The target was a LysM peptidoglycan-binding domain-containing protein from Aureivirga, possibly a single domain of it.

Target sequence: MKINSDGTNIIYNEKVLRIFEYDKKDRPMRMVSVNRKSYTVAKLVCEAWNGLPEDEKMIAKHKYCFTDDHYRNLYWGKRGENKLVRSKLSKISSEDIPVIIDRIKKGDTLKKIAADYGTSDTSIGRVKRRYLK

Starting minibinder: MSPEERRREALRRAILKLAAEGRFPERYRRAAENFLRAAENEPRDPEQFENFLRGMIRRFRRNDPELLRRLERAAQ

Backbone model:
């Protein structure tokens, strides 16, 4: 199986796999089917580009945006350890994080930043706590 | 070359050697193949290779210590 760095092109037995979305609540997951079994794109990218999990029970988790399956946005973590609130953070991409952090450092209010991204100041506060320090 | 870099290179070579000799356990065959691709990509992203190698070593230490001992012997 050949997988590019962000899981947008997955080849199995010389065929490009169809990527489909499974949306459980407000957390879409990109998936592929191989031999009648479904696999998350995040898991496949993380295995191919980041290697094996230390513990077999670990799952592929997102560092920033939950819709970005690039291997640099993925890590092996324990179930339930993701501190980001998905519904409001789905409006924040991985490219937005450095910009948001810079604005916070320059003194922009969380409310002003939240308005510009169409999210809540609570969600911007969570970004600050996770990525600034 | 630092001692840590020498250790990493020695373990890289040991993993490649076991994979090439067909001695890598089947349950880790895909991981070995992915490691070879990470090694080919290392000039583009050295941090990825480092993380991949550390992740494999930690997994083997936790779940398959005999394999880790074999890799360490092959690295000497």
């Amino acid at each position: 199986m050949k997988i590019n760095s962000d899981g947008t092109n997955i080849i199995y037995n010389e065929k490009v796999l169809r990527i489909f979305e499974y949306d459980k609540k407000d957390r879409p997951m990109r998936m592929v089917s191989v031999n009648r079994k479904s696999y998350t794109v995040a898991k496949l990218v993380c295995e191919a580009w980041n290697g094996l999990p230390e513990d077999e029970k670990m799952i592929a988790k997102h560092k920033y945006c939950f819709t970005d399956d690039h291997y640099r946005n993925l890590y092996w973590g324990k179930r339930g350890e993701n501190k980001l609130v998905r519904s409001k953070l789905s409006k924040i991409s991985s490219e937005d994080i450095p910009v948001i952090i810079d604005r916070i450092k320059k003194g922009d209010t969380l409310k002003k930043i939240a308005a510009d991204y169409g999210t809540s100041d609570t969600s911007i506060g969570r970004v600050k706590r996770r990525y600034l320090k | 070359m630092s001692p840590e870099e020498r250790r990493r290179e020695a373990l890289r070579r040991a993993i490649l050697k076991l994979a090439a000799e067909g001695r890598f356990p089947e349950r880790y065959r895909r991981a070995a193949e992915n490691f070879l691709r990470a090694a080919e990509n290392e000039p583009r992203d050295p941090e990825q290779f480092e993380n991949f190698l550390r992740g494999m070593i930690r997994r083997f230490r936790r779940n398959d210590p005999e394999l880790l001992r074999r890799l360490e012997r092959a690295a000497q």

Every structure and every effect on binding described here came from computation, not experiment.

## Variant 1

We began with N34→P + E47→D + R58→Q, predicted to bind far less strongly than the starting design. The binder's N34 had rested on target A48 and its R58 on target E54. No reliable binding geometry emerged, perhaps because proline, lacking a backbone hydrogen-bond donor, disturbed helix 2.

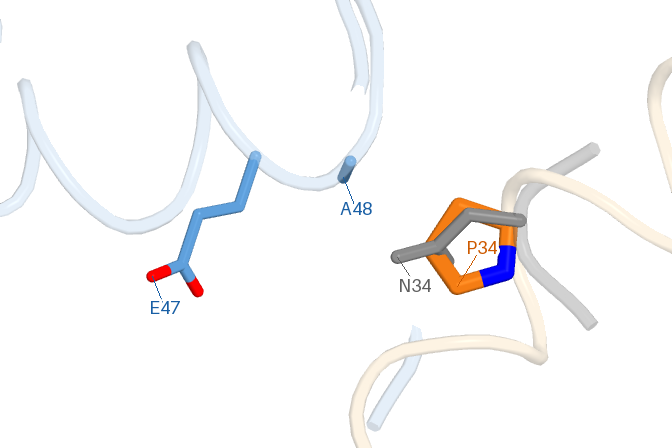
N34→P near target E47 and A48, overlaid on the earlier pose, with the old side chain gray, the new one orange and target residues blue. Only one of the repeated predictions is pictured each time, with dashes for its possible hydrogen bonds; the discussion ignores those that don't recur across predictions.

## Variant 2

The binder with A31→V + F52→V was expected to bind much less avidly. Its A31 had sat against target L52, while F52, on helix 3, had covered target W49, N50 and G51. Valine adds bulk at the first position, removes it at the second and favors helices less, any of which might explain the uncertain placement.

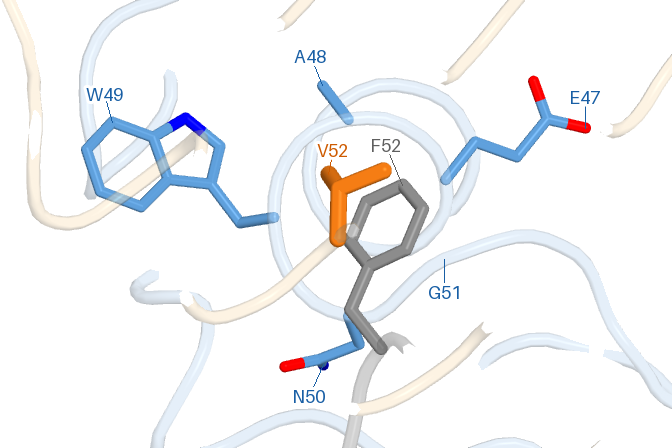
F52→V beside target residues E47 through G51.

## Variant 3

The computed verdict on R30→I + F52→L + A74→E was improved binding, making this the working design. The binder's new L52 kept target W49 and G51 but let go of N50, while positions 30 and 74 made no lasting contact.

Elsewhere, binder R37 reached target K2, and binder E47 took over from D45 in hydrogen bonding to target Y71. Binder D45 also lost its salt bridge to target R72, and binder Q48 its bond to the target's W49 backbone. Leucine may have let the helices settle differently, though no replacement was isolated.

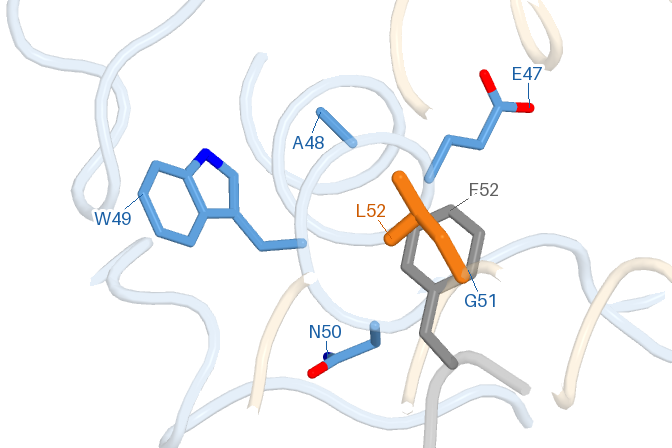
F52→L with target A48, W49, N50 and G51.

## Variant 4

N34→R + P43→E + R59→Y gave far weaker predicted binding than the working design, with no dependable pose. Binder R59 had lain on target L52, hydrogen bonded to the P53 and E54 backbone, and formed a salt bridge with E56. Tyrosine could not supply that charge, and arginine at 34 may have crowded target A48.

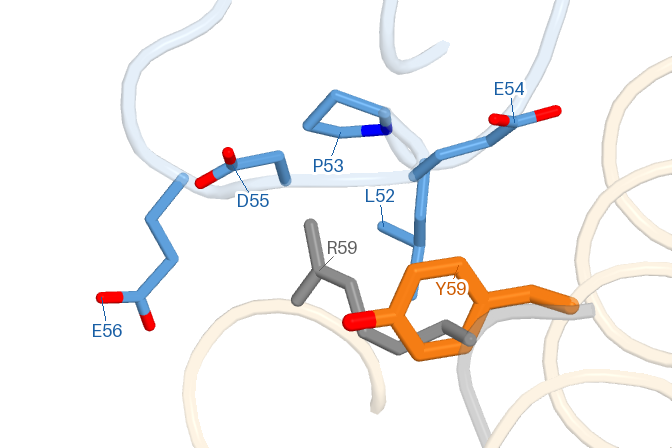
R59→Y at the target loop from L52 to E56.

## Variant 5

With N51→A + L52→Y + R59→Y, the binder was expected to hold on much less avidly, and its position was unresolved. Besides losing R59 again, it gave up the N51 side chain, which had hydrogen bonded to the target's W49 backbone. Tyrosine at 52 may also have fitted poorly against target W49 and G51.

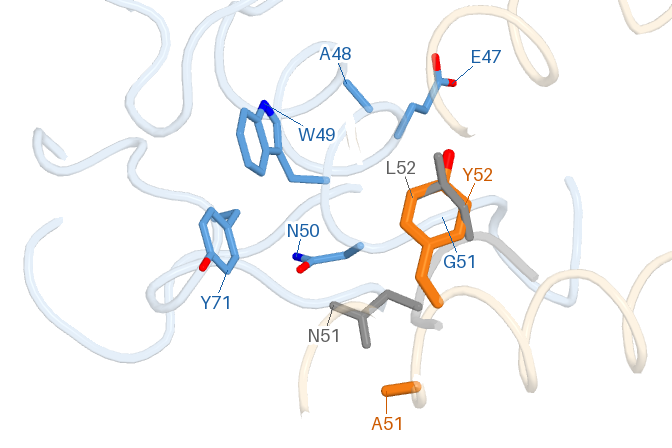
L52→Y + N51→A near target W49, N50, G51 and Y71.

## Variant 6

For K17→R + N34→A + E42→Y + M56→F, the prediction was improved binding, and all four were carried forward. The binder's M56 had only grazed target L52, whereas phenylalanine packed against it. Alanine at 34 kept the contact with target A48, and positions 17 and 42 stayed off the interface.

Binder E33 also gained a hydrogen bond to the target's M1 backbone, and binder L52 moved from target W49 to A48. Better burial of the target's leucine and a helix-friendly alanine were both plausible contributors.

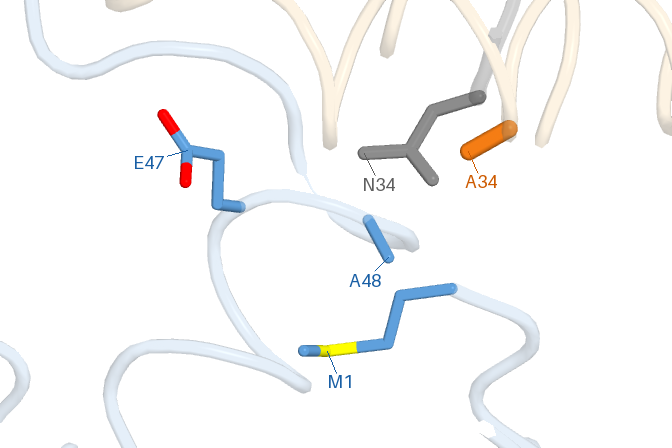
N34→A with target M1, E47 and A48.

## Variant 7

The Q48→K + L52→T + R59→N variant was modelled as binding far less strongly and could not be placed reliably. Binder Q48 had bonded to the target's A48 backbone and leaned on W49. Threonine offered target A48 less nonpolar surface than leucine, and asparagine probably lacked the reach of R59 along the target loop.

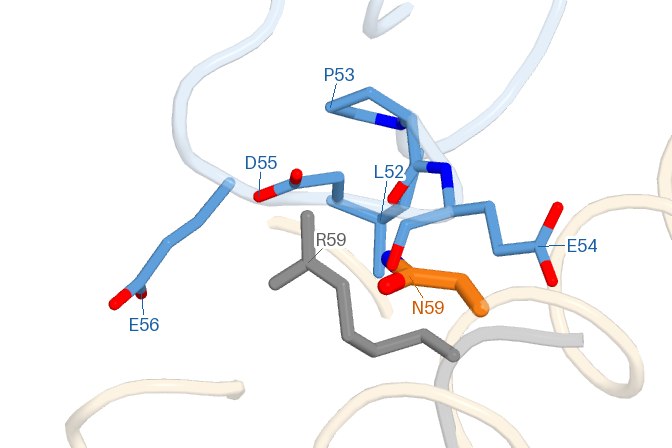
R59→N on the earlier pose, beside target L52 through E56.

## Variant 8

The binder carrying R27→V + A34→F + F56→L + R59→L was expected to bind much less avidly. With no trustworthy pose, we could only infer why. Phenylalanine may have been too large opposite target A48, while the two leucines removed a ring from target L52 and a positive charge from beside target E56.

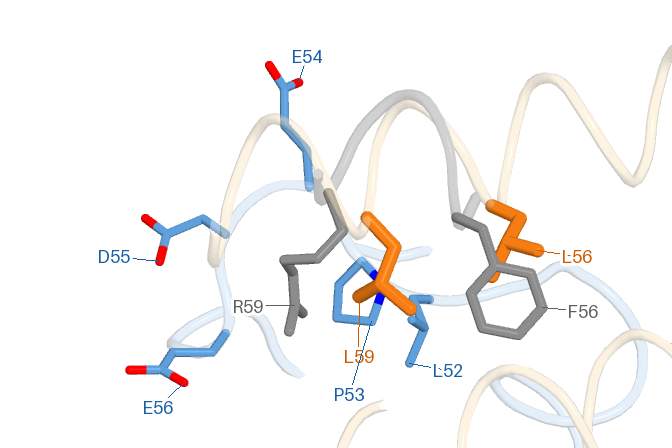
R59→L + F56→L on the earlier pose, with target L52 through E56.

## Variant 9

The computed verdict on Q48→R + F56→L + R58→Y was sharply reduced binding, without a settled pose. Binder R58 had scarcely reached target E54, so the likelier losses were the glutamine's fit at target A48 and W49 and the phenylalanine's cover of target L52.

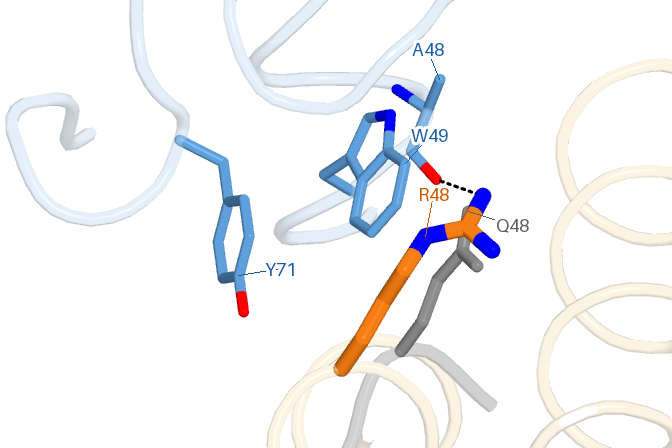
Q48→R near target A48, W49 and Y71.

## Variant 10

L18→Y + R58→N was predicted to bind more strongly and became the working design. Position 18, on helix 1, made no sustained target contact before or after, and asparagine at 58 merely brushed target E54, as arginine had. The contacts did not explain the gain.

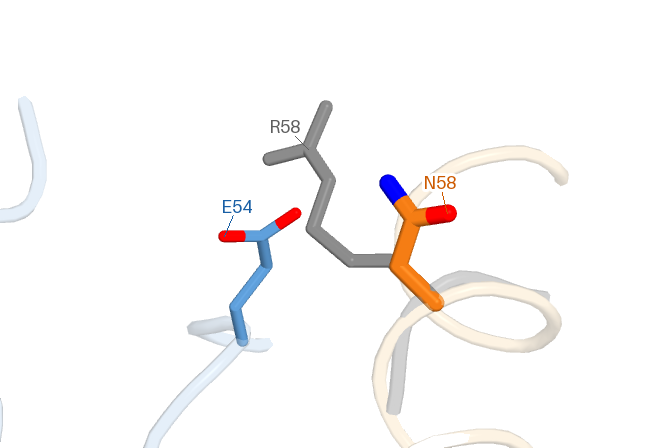
R58→N beside target E54.

## Variant 11

We could expect the binder with I30→R + R37→Y + E47→P to bind far less avidly. Its I30 had packed on target E47; arginine formed a salt bridge there, but came close to the like charge of target K43. Tyrosine at 37 kept target K2 but lost the bond to the M1 backbone.

Proline at binder position 47 gave up both a hydrogen bond to target Y71 and a salt bridge to R72. One new ion pair apparently could not repay these costs.

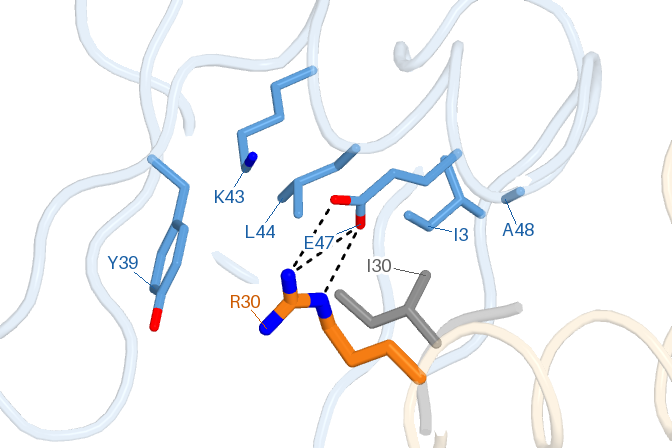
I30→R among target K43, L44, E47 and A48.

## Variant 12

For A31→Q + Q48→E + F56→S + R59→H, the calculations indicated greatly reduced binding. Glutamine at 31 gained a hydrogen bond to the target's E47 backbone, and histidine at 59 one to the P53 backbone. But histidine no longer reached target E56, serine hardly met target L52, and glutamate, lacking glutamine's donor group, lost the bond to target A48.

Binder R37 also left target M1 and K2 for A48 and W49, and binder E47 lost its bond to target Y71. New hydrogen bonds seemed a poor trade for the established contacts.

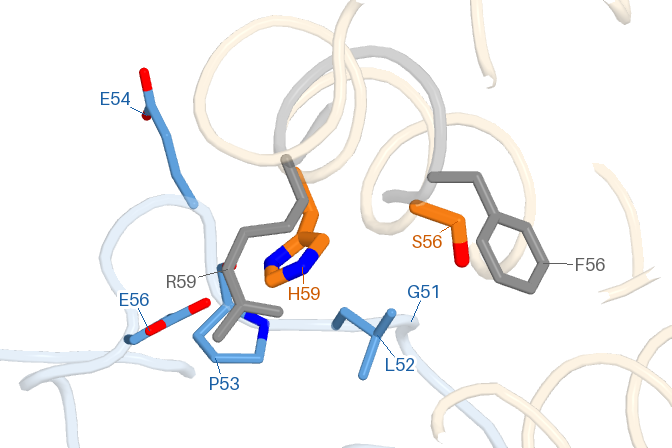
R59→H + F56→S with target G51, L52, P53 and E56.

## Variant 13

The R27→N + R29→M + E33→W variant had much weaker predicted binding and no clear placement. The two binder arginines had been peripheral, but E33 had accepted a hydrogen bond from the target's M1 backbone. Tryptophan's side chain could not do that, and may have been too bulky there.

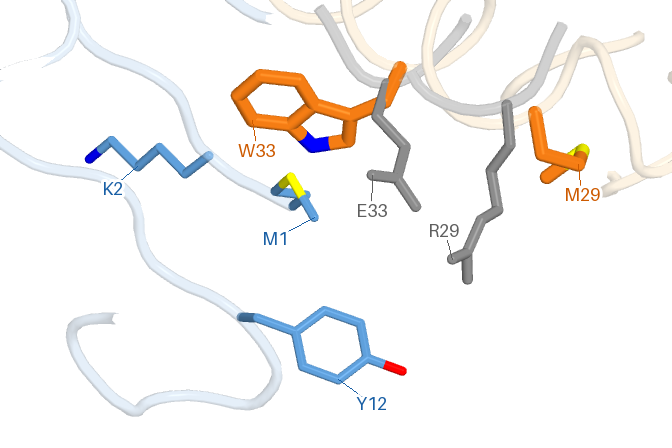
E33→W + R29→M on the earlier pose, near target M1, K2 and Y12.

## Variant 14

The binder with Y28→E + A31→G + E47→D + L52→V was expected to bind about as avidly as the working design, which we kept. Positions 28 and 31 nearly lost target L52, the shorter aspartate left target Y71 and R72, and valine moved from target A48 to N50.

The pose shifted, bringing binder I30 onto target L52 and binder R37 onto target A48, while bonds to target M1 disappeared. This rearrangement may have offset the losses.

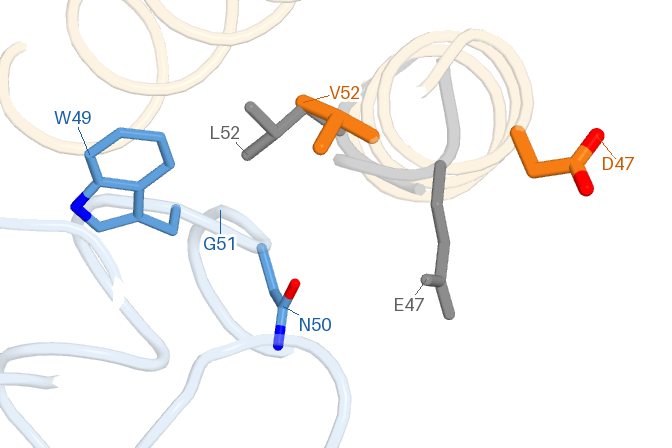
L52→V + E47→D near target W49, N50 and G51, with the old binder overlaid on the new pose.

## Variant 15

The predicted result of Q48→R + L52→V + R62→D was a steep fall in binding, with no convincing pose. Binder R62 had rested on target E54, so aspartate would have faced an acidic loop, inviting repulsion. Q48 was also lost again. Valine at 52 had just been tolerated, though alongside different replacements.

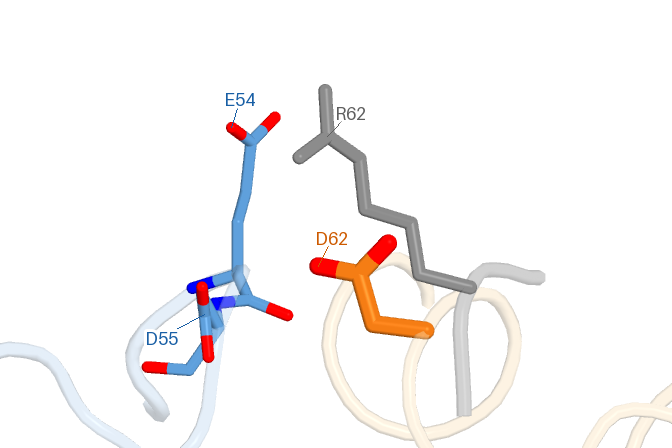
R62→D on the earlier pose, beside target E54 and D55.

## Variant 16

E33→L + R59→M + R62→Y + N63→R was computed to bind far less strongly, leaving its geometry undetermined. Leucine removed the hydrogen-bond acceptor facing target M1, and two arginines vanished from beside target E54 and E56. A new arginine at the marginal position 63 evidently did not compensate.

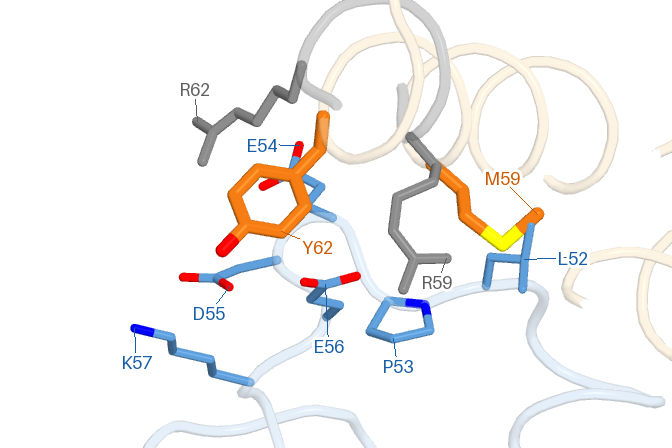
R59→M + R62→Y on the earlier pose, along target L52 through K57.

## Variant 17

The binder with R27→W + G55→V + N58→H + R59→W was expected to bind much less avidly and found no assured pose. Its G55 had lain just at the edge of target L52, perhaps leaving little room for valine. Tryptophan at 59 put a rigid, neutral ring where flexible arginine had spanned target L52 and E56.

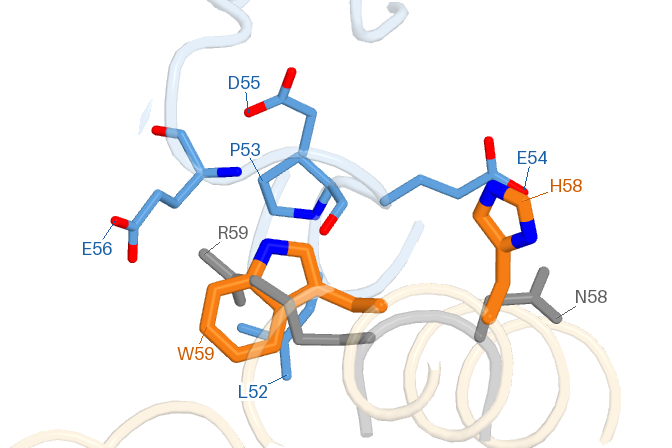
R59→W + N58→H on the earlier pose, with target L52 through E56.

## Variant 18

The computed verdict on Y28→D + E47→P + N51→S was greatly reduced binding, and the pose was uncertain. Aspartate replaced a ring that had covered target L52, proline removed the partner of target Y71 and R72, and serine may have been too short to reach the target's W49 backbone.

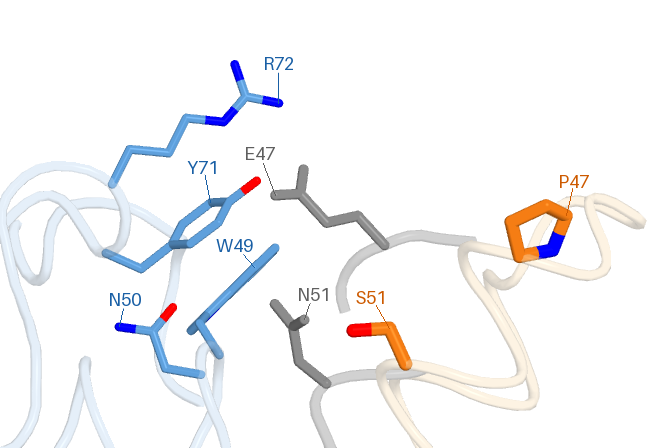
N51→S + E47→P on the earlier pose, near target W49, N50, Y71 and R72.

## What the predictions favored

The best design was variant 10, with a confidently modelled interface and far stronger predicted binding than the start. It carried K17→R + L18→Y + R30→I + N34→A + E42→Y + F52→L + M56→F + R58→N + A74→E.

Final sequence: MSPEERRREALRRAILRYAAEGRFPERYRIAAEAFLRAAENYPRDPEQFENLLRGFINRFRRNDPELLRRLEREAQ

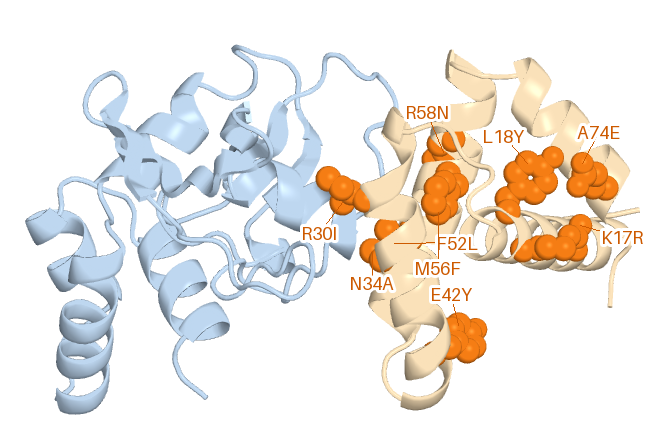
The final complex, with the target pale blue, the binder pale orange and side chains differing from the start as orange spheres.

Because replacements always came in groups, each preference remained an inference. The predictions favored nonpolar cover for target L52, supplied by binder Y28, A31 and F56. Target A48 suited a small alanine at binder position 34 and a leucine at 52, while binder I30 lay against target E47.

Around that core, they favored polar side chains of the right reach. Binder Q48 and N51 bonded to the target's A48 and W49 backbone, binder E33 and R37 to its M1 backbone, and binder E47 to its Y71 and R72. Arginines at 59 and 62 suited the acidic loop from target E54 to E56.

The changes to avoid were replacing binder R59 or Q48, shrinking F56, putting bulk at 34, introducing proline at 34 or 47, and facing the acidic loop with negative charge. Every variant containing one of these was predicted to bind far more weakly.